# Editing a minibinder for a Flammeovirga SprT-like protein

The target is an SprT-like domain-containing protein from Flammeovirga.

Target sequence: MFILNSCAYFDMDVSPRNLVVEYASDDLIPIFHKHVERFIIEADKRNYTFRNKRVKIQWDSGLASYIHGQSNVMRDIKINPSSTKIGIEHMECQLIVHEMFHSLCQDFRGDVHDDKEFIEGTVYFTSLMVASSTKYNFPTLEHQELWDQYFDRLFQ

Starting minibinder: LEAQKEFLKDLKEQKEYNENTLKEVEEEIEKGDTKELRSLRKSLKLEIEPYEKLIKRNEKEIKKLE

Co-folded model of the target and the binder:
């Protein structure tokens, strides 16, 4: 008797606007909340859907010194409080967006660390968030449209 | 143009972070080779290549704007 499990792909049905974000302690909020909100907005603009309704962000001082953050399929995002990315706004953005992409957009069919296409997509999306952050201030909508076109050319 | 130059600087910083992390991971592997460390090494190597591509493309585009 055969029982076949098809894992070719999953529908990711959670609208980014419906994501529930839990911060395990209050000091995470001023560091990451604005980047989390921007990630949700940019994912929604691009019609992404998320695999999970919830994500929990927490400190974990038990992470090895070379690990800045870690995420798993159980929706936990663990941030190393000793990470040198903390205190540098665009690095904080890169860190949390990288982990959120893993937590919410990861295909559960394989080991994410071996998936070149997913890793390249992670770099693309984190770079998009950094490029479109308030750091690069666009005084007009026309300037933002020109930047979006420039950004798209870089990633083609 | 200034935004693009700042983005280029940020891309180089991100690549350098990954290269330094890769060096640390390789040192840890010499102390005790594990599946988790080998997987992390592989992902870091794969992540560096896209940053190199983006840096080159950004440099080319900046030249066009200058």
């Amino acid at each position: 008797m055969f029982i076949l499990n098809s894992c070719a792909y999953f529908d990711m049905d959670v609208s980014p606007r419906n994501l529930v974000v839990e911060y395990a302690s209050d000091d995470l909020i001023p560091i990451f909340h604005k980047h989390v909100e921007r990630f949700i907005i940019e994912a929604d603009k691009r019609n992404y859907t998320f695999r999970n309704k919830r994500v929990k962000i927490q400190w974990d001082s038990g992470l090895a010194s070379y690990i800045h953050g870690q995420s798993n399929v159980m929706r936990d995002i663990k941030i190393n409080p000793s990470s040198t990315k903390i205190g540098i706004e665009h690095m904080e953005c890169q860190l949390i967006v990288h982990e959120m992409f893993h937590s919410l957009c990861q295909d559960f069919r394989g080991d994410v660390h071996d998936d070149k296409e997913f890793i390249e997509g992670t770099v693309y999306f984190t770079s998009l968030m950094v490029a479109s952050s308030t750091k690069y201030n666009f005084p007009t909508l026309e300037h933002q449209e020109l930047w979006d076109q420039y950004f798209d050319r870089l990633f083609q | 143009l200034e935004a693009q130059k700042e983005f280029l600087k940020d891309l180089k910083e991100q690549k350098e972070y990954n290269e330094n992390t890769l060096k640390e991971v390789e040192e840890e592997i010499e102390k005790g080779d594990t599946k988790e460390l080998r997987s992390l090494r592989k992902s870091l190597k794969l992540e560096i290549e896209p940053y190199e591509k983006l840096i080159k493309r950004n440099e080319k585009e900046i030249k066009k704007l200058e």

All structures and outcomes below are model predictions, and none has been checked by experiment.

## N58V+I62V

What happens when N58 and I62, late in the binder's second helix, both become valine?

Result: The modelled interaction gets weaker, and the starting design remains the current lead. N58 hydrogen-bonds to target Y150, whereas valine has no polar group and keeps only the contact with target L154. V62 also loses isoleucine's faint touch on Y150. The missing hydrogen bond is a plausible cause, though the edits are not separated.

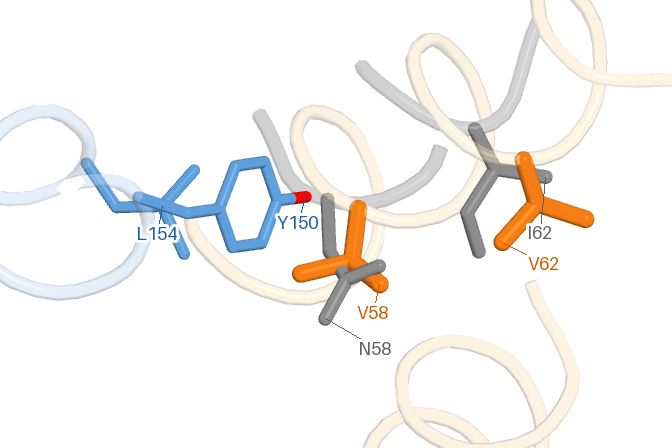
N58V+I62V beside target Y150 and L154, with old side chains in gray, new ones in orange and target residues in blue. These views use one predicted model apiece and draw its polar contacts as dashes; only those that persist from model to model count as bonds in the text.

## L54F+R57T

How does the second helix respond to phenylalanine at 54 and threonine at 57?

Result: This mutant has a weaker modelled interaction and is set aside. F54 keeps leucine's contact with target F155 but trades L154 for V123 and Y124. Threonine is probably too short to replace R57's hydrogen bonds to the backbone of target L154 and Q156. Either edit could be responsible.

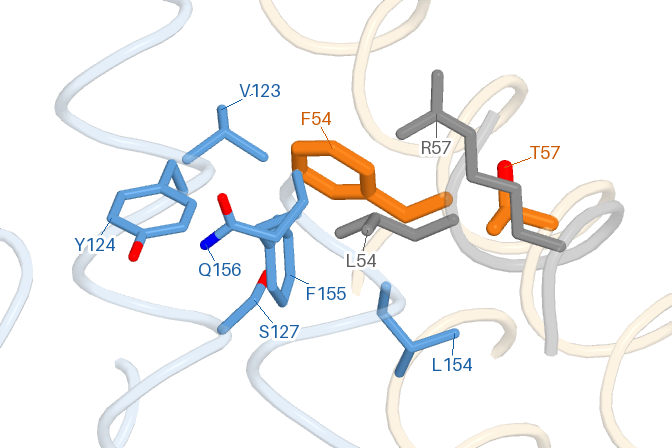
L54F+R57T among target V123, Y124, L154, F155 and Q156.

## Y51F

What does removing the hydroxyl from Y51, in the binder's second helix, do?

Result: It weakens the modelled interaction, so tyrosine stays. Y51 rests against target V123, while the mutant cannot be placed reliably. Since the tyrosine shows no hydrogen bond to the target, the contacts do not explain the loss.

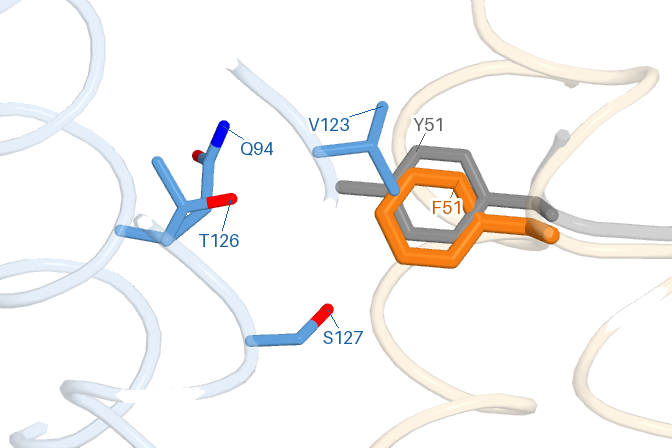
Y51F near target Q94, V123, T126 and S127.

## Q4H+D10K

What follows from histidine at 4 and a charge reversal at 10, both in the first helix?

Result: The modelled interaction stays about the same, and neither edit is kept. H4 lies against target W147 and Y150, as glutamine does. K10 gives up aspartate's salt bridge with target K135 and hydrogen bond to Y136, but still meets H90 and adds V130. Binder Y17 also shifts from target H68 to I88. Either those polar bonds contribute little, or the new contacts offset them.

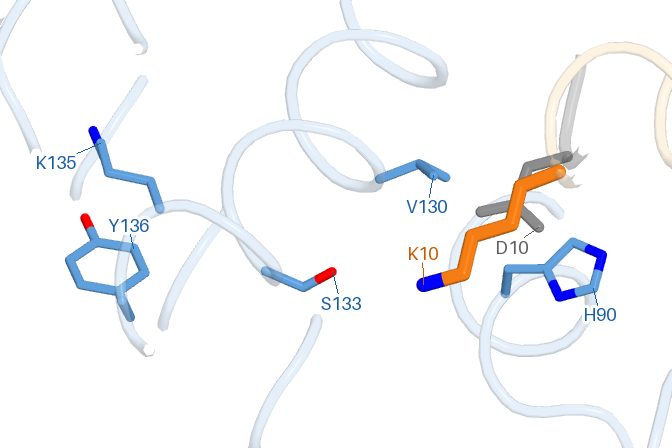
D10K with target H90, V130, K135 and Y136.

## E13W+L54H

How does the binder fare with tryptophan at 13 in the first helix and histidine at 54 in the second?

Result: The modelled interaction gets much weaker, and the mutant is dropped. In the current lead, E13 hydrogen-bonds to target H90 and L54 touches target L154 and F155. The mutant's placement is too uncertain to read new contacts. Added bulk at 13 or polarity beside hydrophobic residues at 54 might be the trouble.

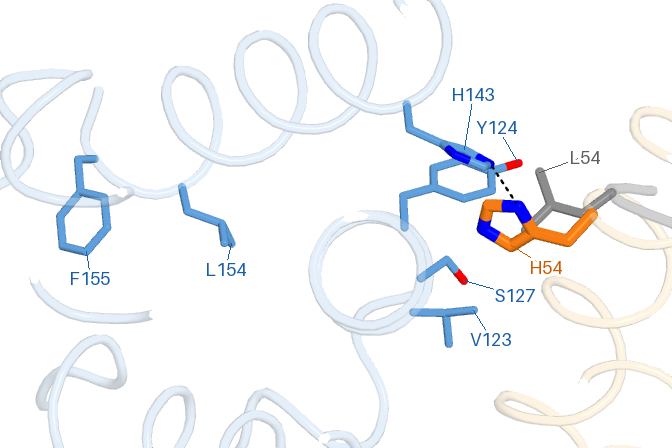
L54H near target V123, Y124, L154 and F155.

## Y17F

What if Y17, in the binder's first helix, loses its hydroxyl?

Result: The modelled interaction gets stronger, making this mutant the current lead. Tyrosine touches target H68, T84, K85 and M91 and hydrogen-bonds to T84. Phenylalanine loses that bond and the H68 contact, keeps the rest and reaches I88. Nearby, binder T21 gains a hydrogen bond to target H68 and a contact with Y66. A nonpolar ring appears to settle better beside the target's methionine and isoleucine.

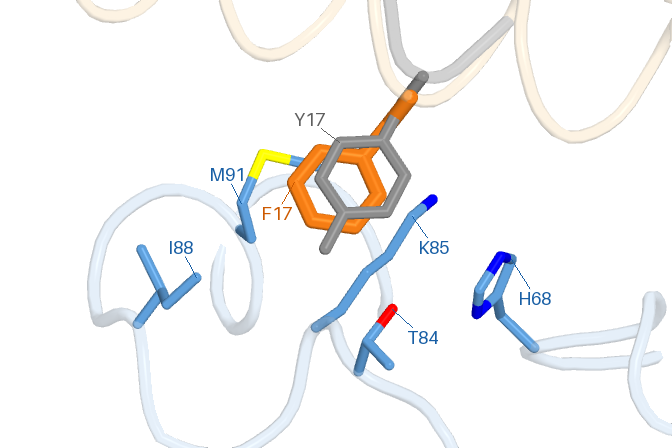
Y17F among target H68, T84, K85, I88 and M91.

## A3L

What comes of enlarging A3, near the start of the first helix, to leucine?

Result: A weaker modelled interaction follows, and alanine is retained. Leucine adds target Y136 to alanine's contacts with F138 and W147. However, binder D10 loses its hydrogen bonds to target H90 and Y136, and binder E13 no longer nestles against H90. The larger side chain may nudge the helix out of position.

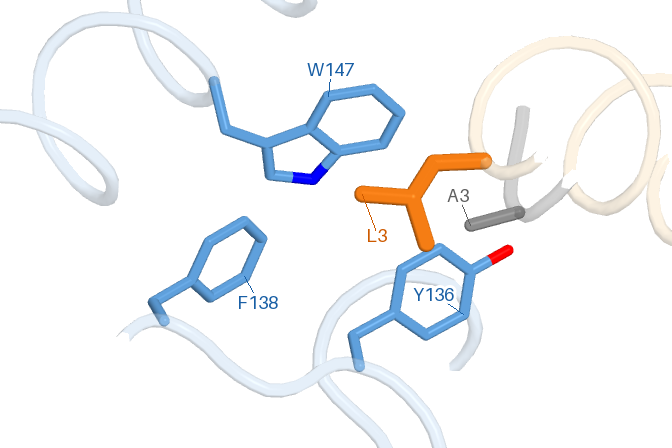
A3L next to target Y136, F138 and W147.

## S39Y+P50K

How do tyrosine at 39 and lysine at 50 affect the second helix?

Result: Together they make the modelled interaction weaker, so both are discarded. S39 has no lasting target contact, while Y39 touches target H113 and D114 and hydrogen-bonds to the H113 backbone. K50 forms a salt bridge with target E120 but loses proline's contact with Y124. Elsewhere, binder E6 loses its salt bridge with target K135, and binder E47 leaves target I119. The local gains may come at the expense of the overall fit.

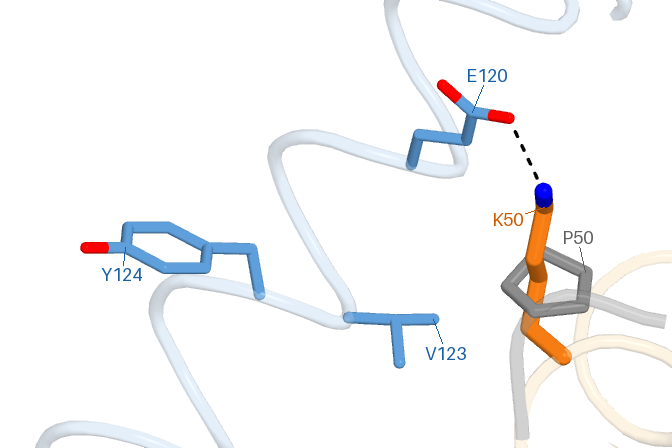
P50K with target E120, V123 and Y124.

## E61M+L65F

What do methionine at 61 and phenylalanine at 65 do at the end of the second helix?

Result: There is little change in the modelled interaction, and the current lead stands. E61 touches target Y150 and forms a salt bridge with R153, whereas M61 meets target E142 instead. F65 lacks leucine's contact with Y150. This end of the binder seems to contribute little, although a new hydrogen bond from binder S39 to target H113 could mask a loss.

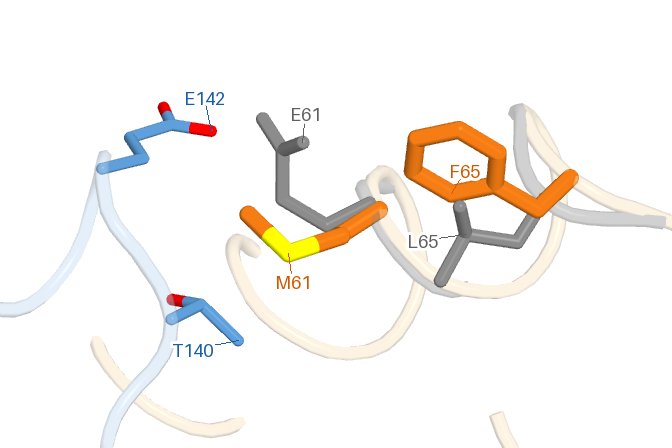
E61M+L65F near target T140 and E142, with the old binder overlaid on the new pose.

## Y51F+L54A

What happens when phenylalanine at 51 is paired with alanine one helical turn later?

Result: The modelled interaction weakens, and the pair is not kept. F51 touches target V123 just as tyrosine does, but A54 loses leucine's contact with target F155 and finds no steady replacement. Shortening this side chain may leave a gap. Y51F alone also weakens the earlier design's modelled interaction, so alanine cannot take all the blame.

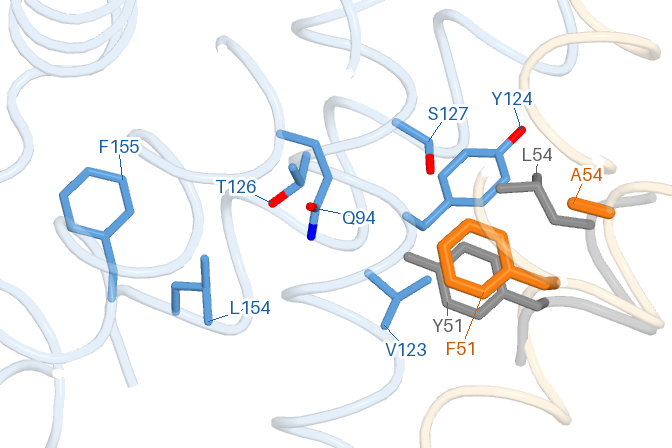
Y51F+L54A near target V123, Y124, L154 and F155.

## E13V+N58L

What is the effect of making E13 in the first helix and N58 in the second hydrophobic?

Result: The mutant's modelled interaction is weaker, leaving the current lead unchanged. V13 touches target M91 but cannot make glutamate's hydrogen bond to H90. L58 loses both asparagine's hydrogen bond to target Y150 and its contact with L154. As with N58V, lost polar bonding is a reasonable explanation, though neither edit is isolated.

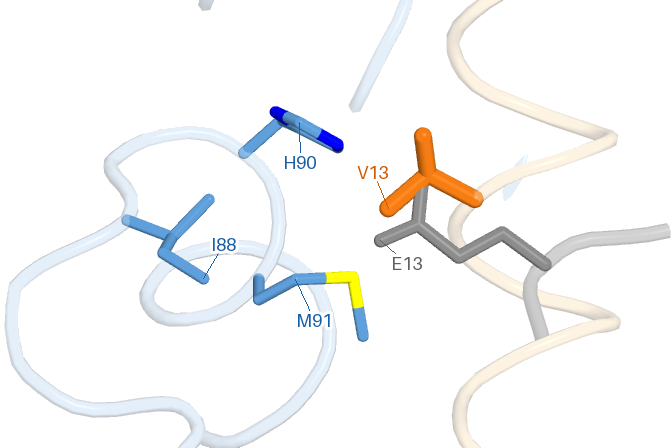
E13V beside target I88, H90 and M91.

## F7Y+L46W

How does the design respond to tyrosine at 7 in the first helix and tryptophan at 46 in the second?

Result: The modelled interaction strengthens, and both edits join the current lead. Y7 keeps phenylalanine's contacts with target V130, A131 and Y136, exchanges W147 and L154 for F138 and H143, and hydrogen-bonds to H143 and the S127 backbone. W46 keeps leucine's contacts with target K116 and I119 and spreads onto D114 and D115. A hydroxyl with polar partners and a broader ring could each help, but their shares are unknown.

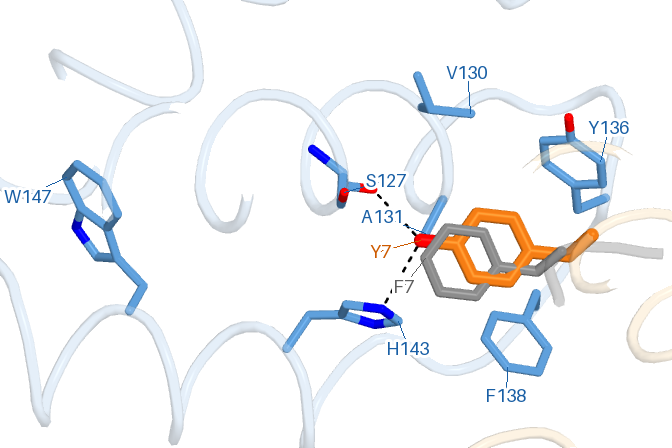
F7Y among target S127, V130, A131, Y136, F138 and H143.

## E6Q

What does neutralizing E6, in the binder's first helix, change?

Result: The modelled interaction holds roughly steady, and glutamate stays. Glutamine still lies against target K135 and Y136 but cannot form the salt bridge with K135. Binder Y7 also loses its hydrogen bond to target H143, while binder Q14 gains one to target H90. The charge at 6 appears dispensable in this setting.

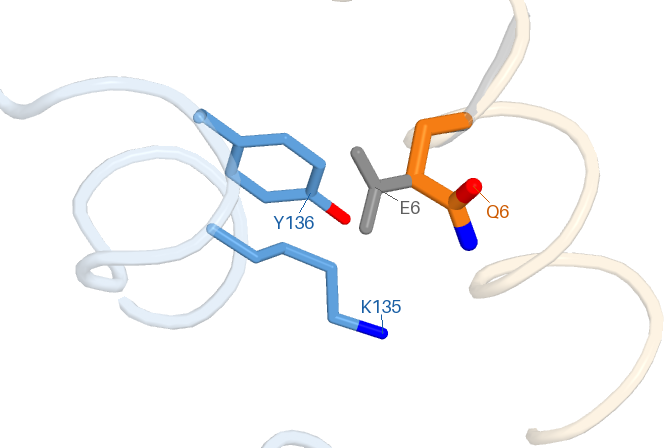
E6Q beside target K135 and Y136, with the old binder overlaid on the new pose.

## Q14L+E49D

What results from leucine at 14 in the first helix and aspartate at 49 in the second?

Result: A stronger modelled interaction makes this mutant the current lead. L14 keeps glutamine's contacts with target H90, M91 and Q94, without its hydrogen bond to the H90 backbone. D49 loses glutamate's salt bridge with target K116 and remains near the like charge of E120. Binder E61 is no longer close to the similarly charged target E142. Leucine may suit the surface around M91 better, but the contacts do not clearly explain the gain, and neither edit is tested alone.

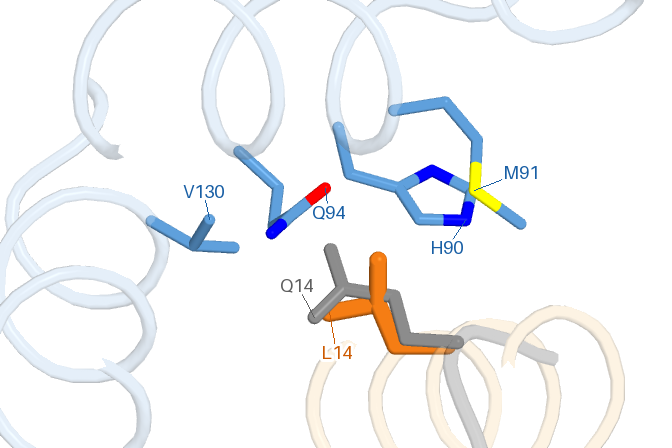
Q14L with target H90, M91, Q94 and V130.

## E47Y+P50H

What happens with tyrosine at 47 and histidine at 50, midway along the second helix?

Result: The modelled interaction becomes far weaker, and the mutant is abandoned. Y47 adds target H98 and T122 to glutamate's contacts with I119 and V123. H50 keeps target E120 and V123 but, like K50 earlier, loses proline's contact with Y124. Binder Y51 also comes away from V123. The larger side chains may crowd this target helix, or removing proline may alter the binder's shape.

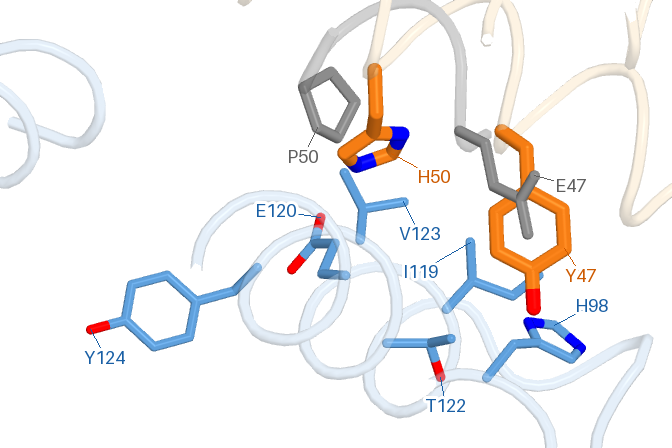
E47Y+P50H against target H98, I119, E120, T122, V123 and Y124.

## L54Y+R57W

How do tyrosine at 54 and tryptophan at 57 sit in the second helix?

Result: They leave the modelled interaction much weaker and are not carried forward. In the current lead, L54 touches target Y124 and R57 has no consistent partner. Y54 adds target V123 and S127, and W57 reaches L146 and R153. These added contacts do not account for the decline, although bulky rings could disturb how the helix lies.

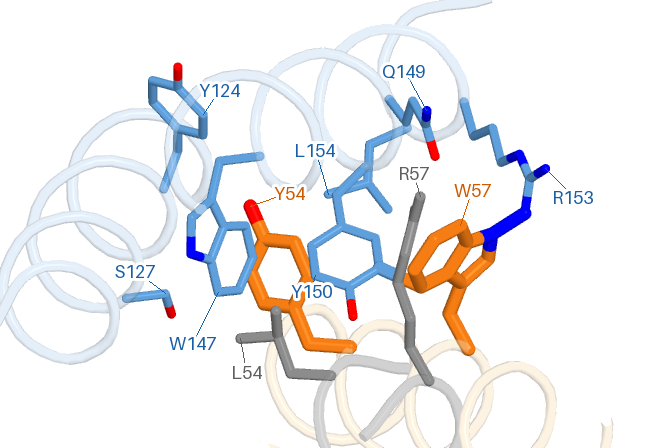
L54Y+R57W near target Y124, S127, Y150, R153 and L154.

## The final design

The best design combines F7Y+Q14L+Y17F+L46W+E49D. Its modelled interaction is far stronger than the starting design's, and its interface is predicted with confidence.

Final sequence: LEAQKEYLKDLKELKEFNENTLKEVEEEIEKGDTKELRSLRKSLKWEIDPYEKLIKRNEKEIKKLE

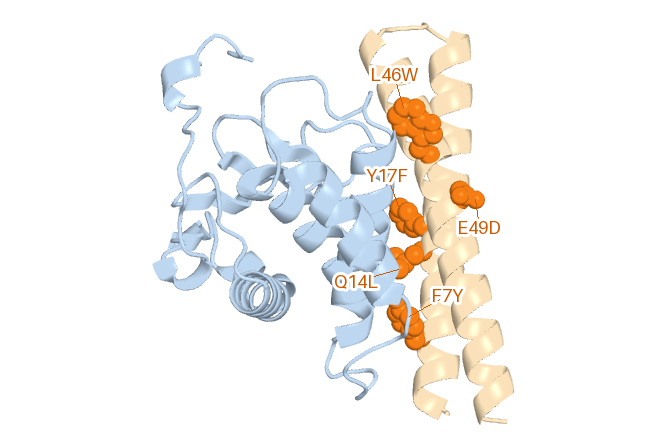
The final complex, with the target in pale blue, the binder in pale orange and side chains that differ from the start as orange spheres.

## What does this target want from a binder?

On the first helix, the predictions favor a nonpolar ring at 17 against target T84, K85 and M91, the only gain traced to a single edit. They also favor, as parts of paired edits, leucine at 14 beside target H90, M91 and Q94, and tyrosine at 7, which lies against V130, A131 and Y136 and hydrogen-bonds to the S127 backbone. Position 3 does better small, and E13 keeps a hydrogen bond to target H90. Binder E6 and D10 form salt bridges with target K135, yet mutants lacking either charge score about the same in prediction.

On the second helix, the favored design has a broad aromatic at 46 covering target D114, D115, K116 and I119. Binder E47, P50, Y51 and L54 line the target helix bearing V123 and Y124, while V25, E28, L37 and L40 gather around target Y66. D49 arrives with L14 and has no demonstrated benefit of its own.

The predictions argue against removing Y51's hydroxyl. Every mutant replacing E13, P50, L54 or N58 also has a weaker modelled interaction, though each carries a second edit. Bulky pairs at 47 and 50, or at 54 and 57, are especially disfavored even though they touch more of the target.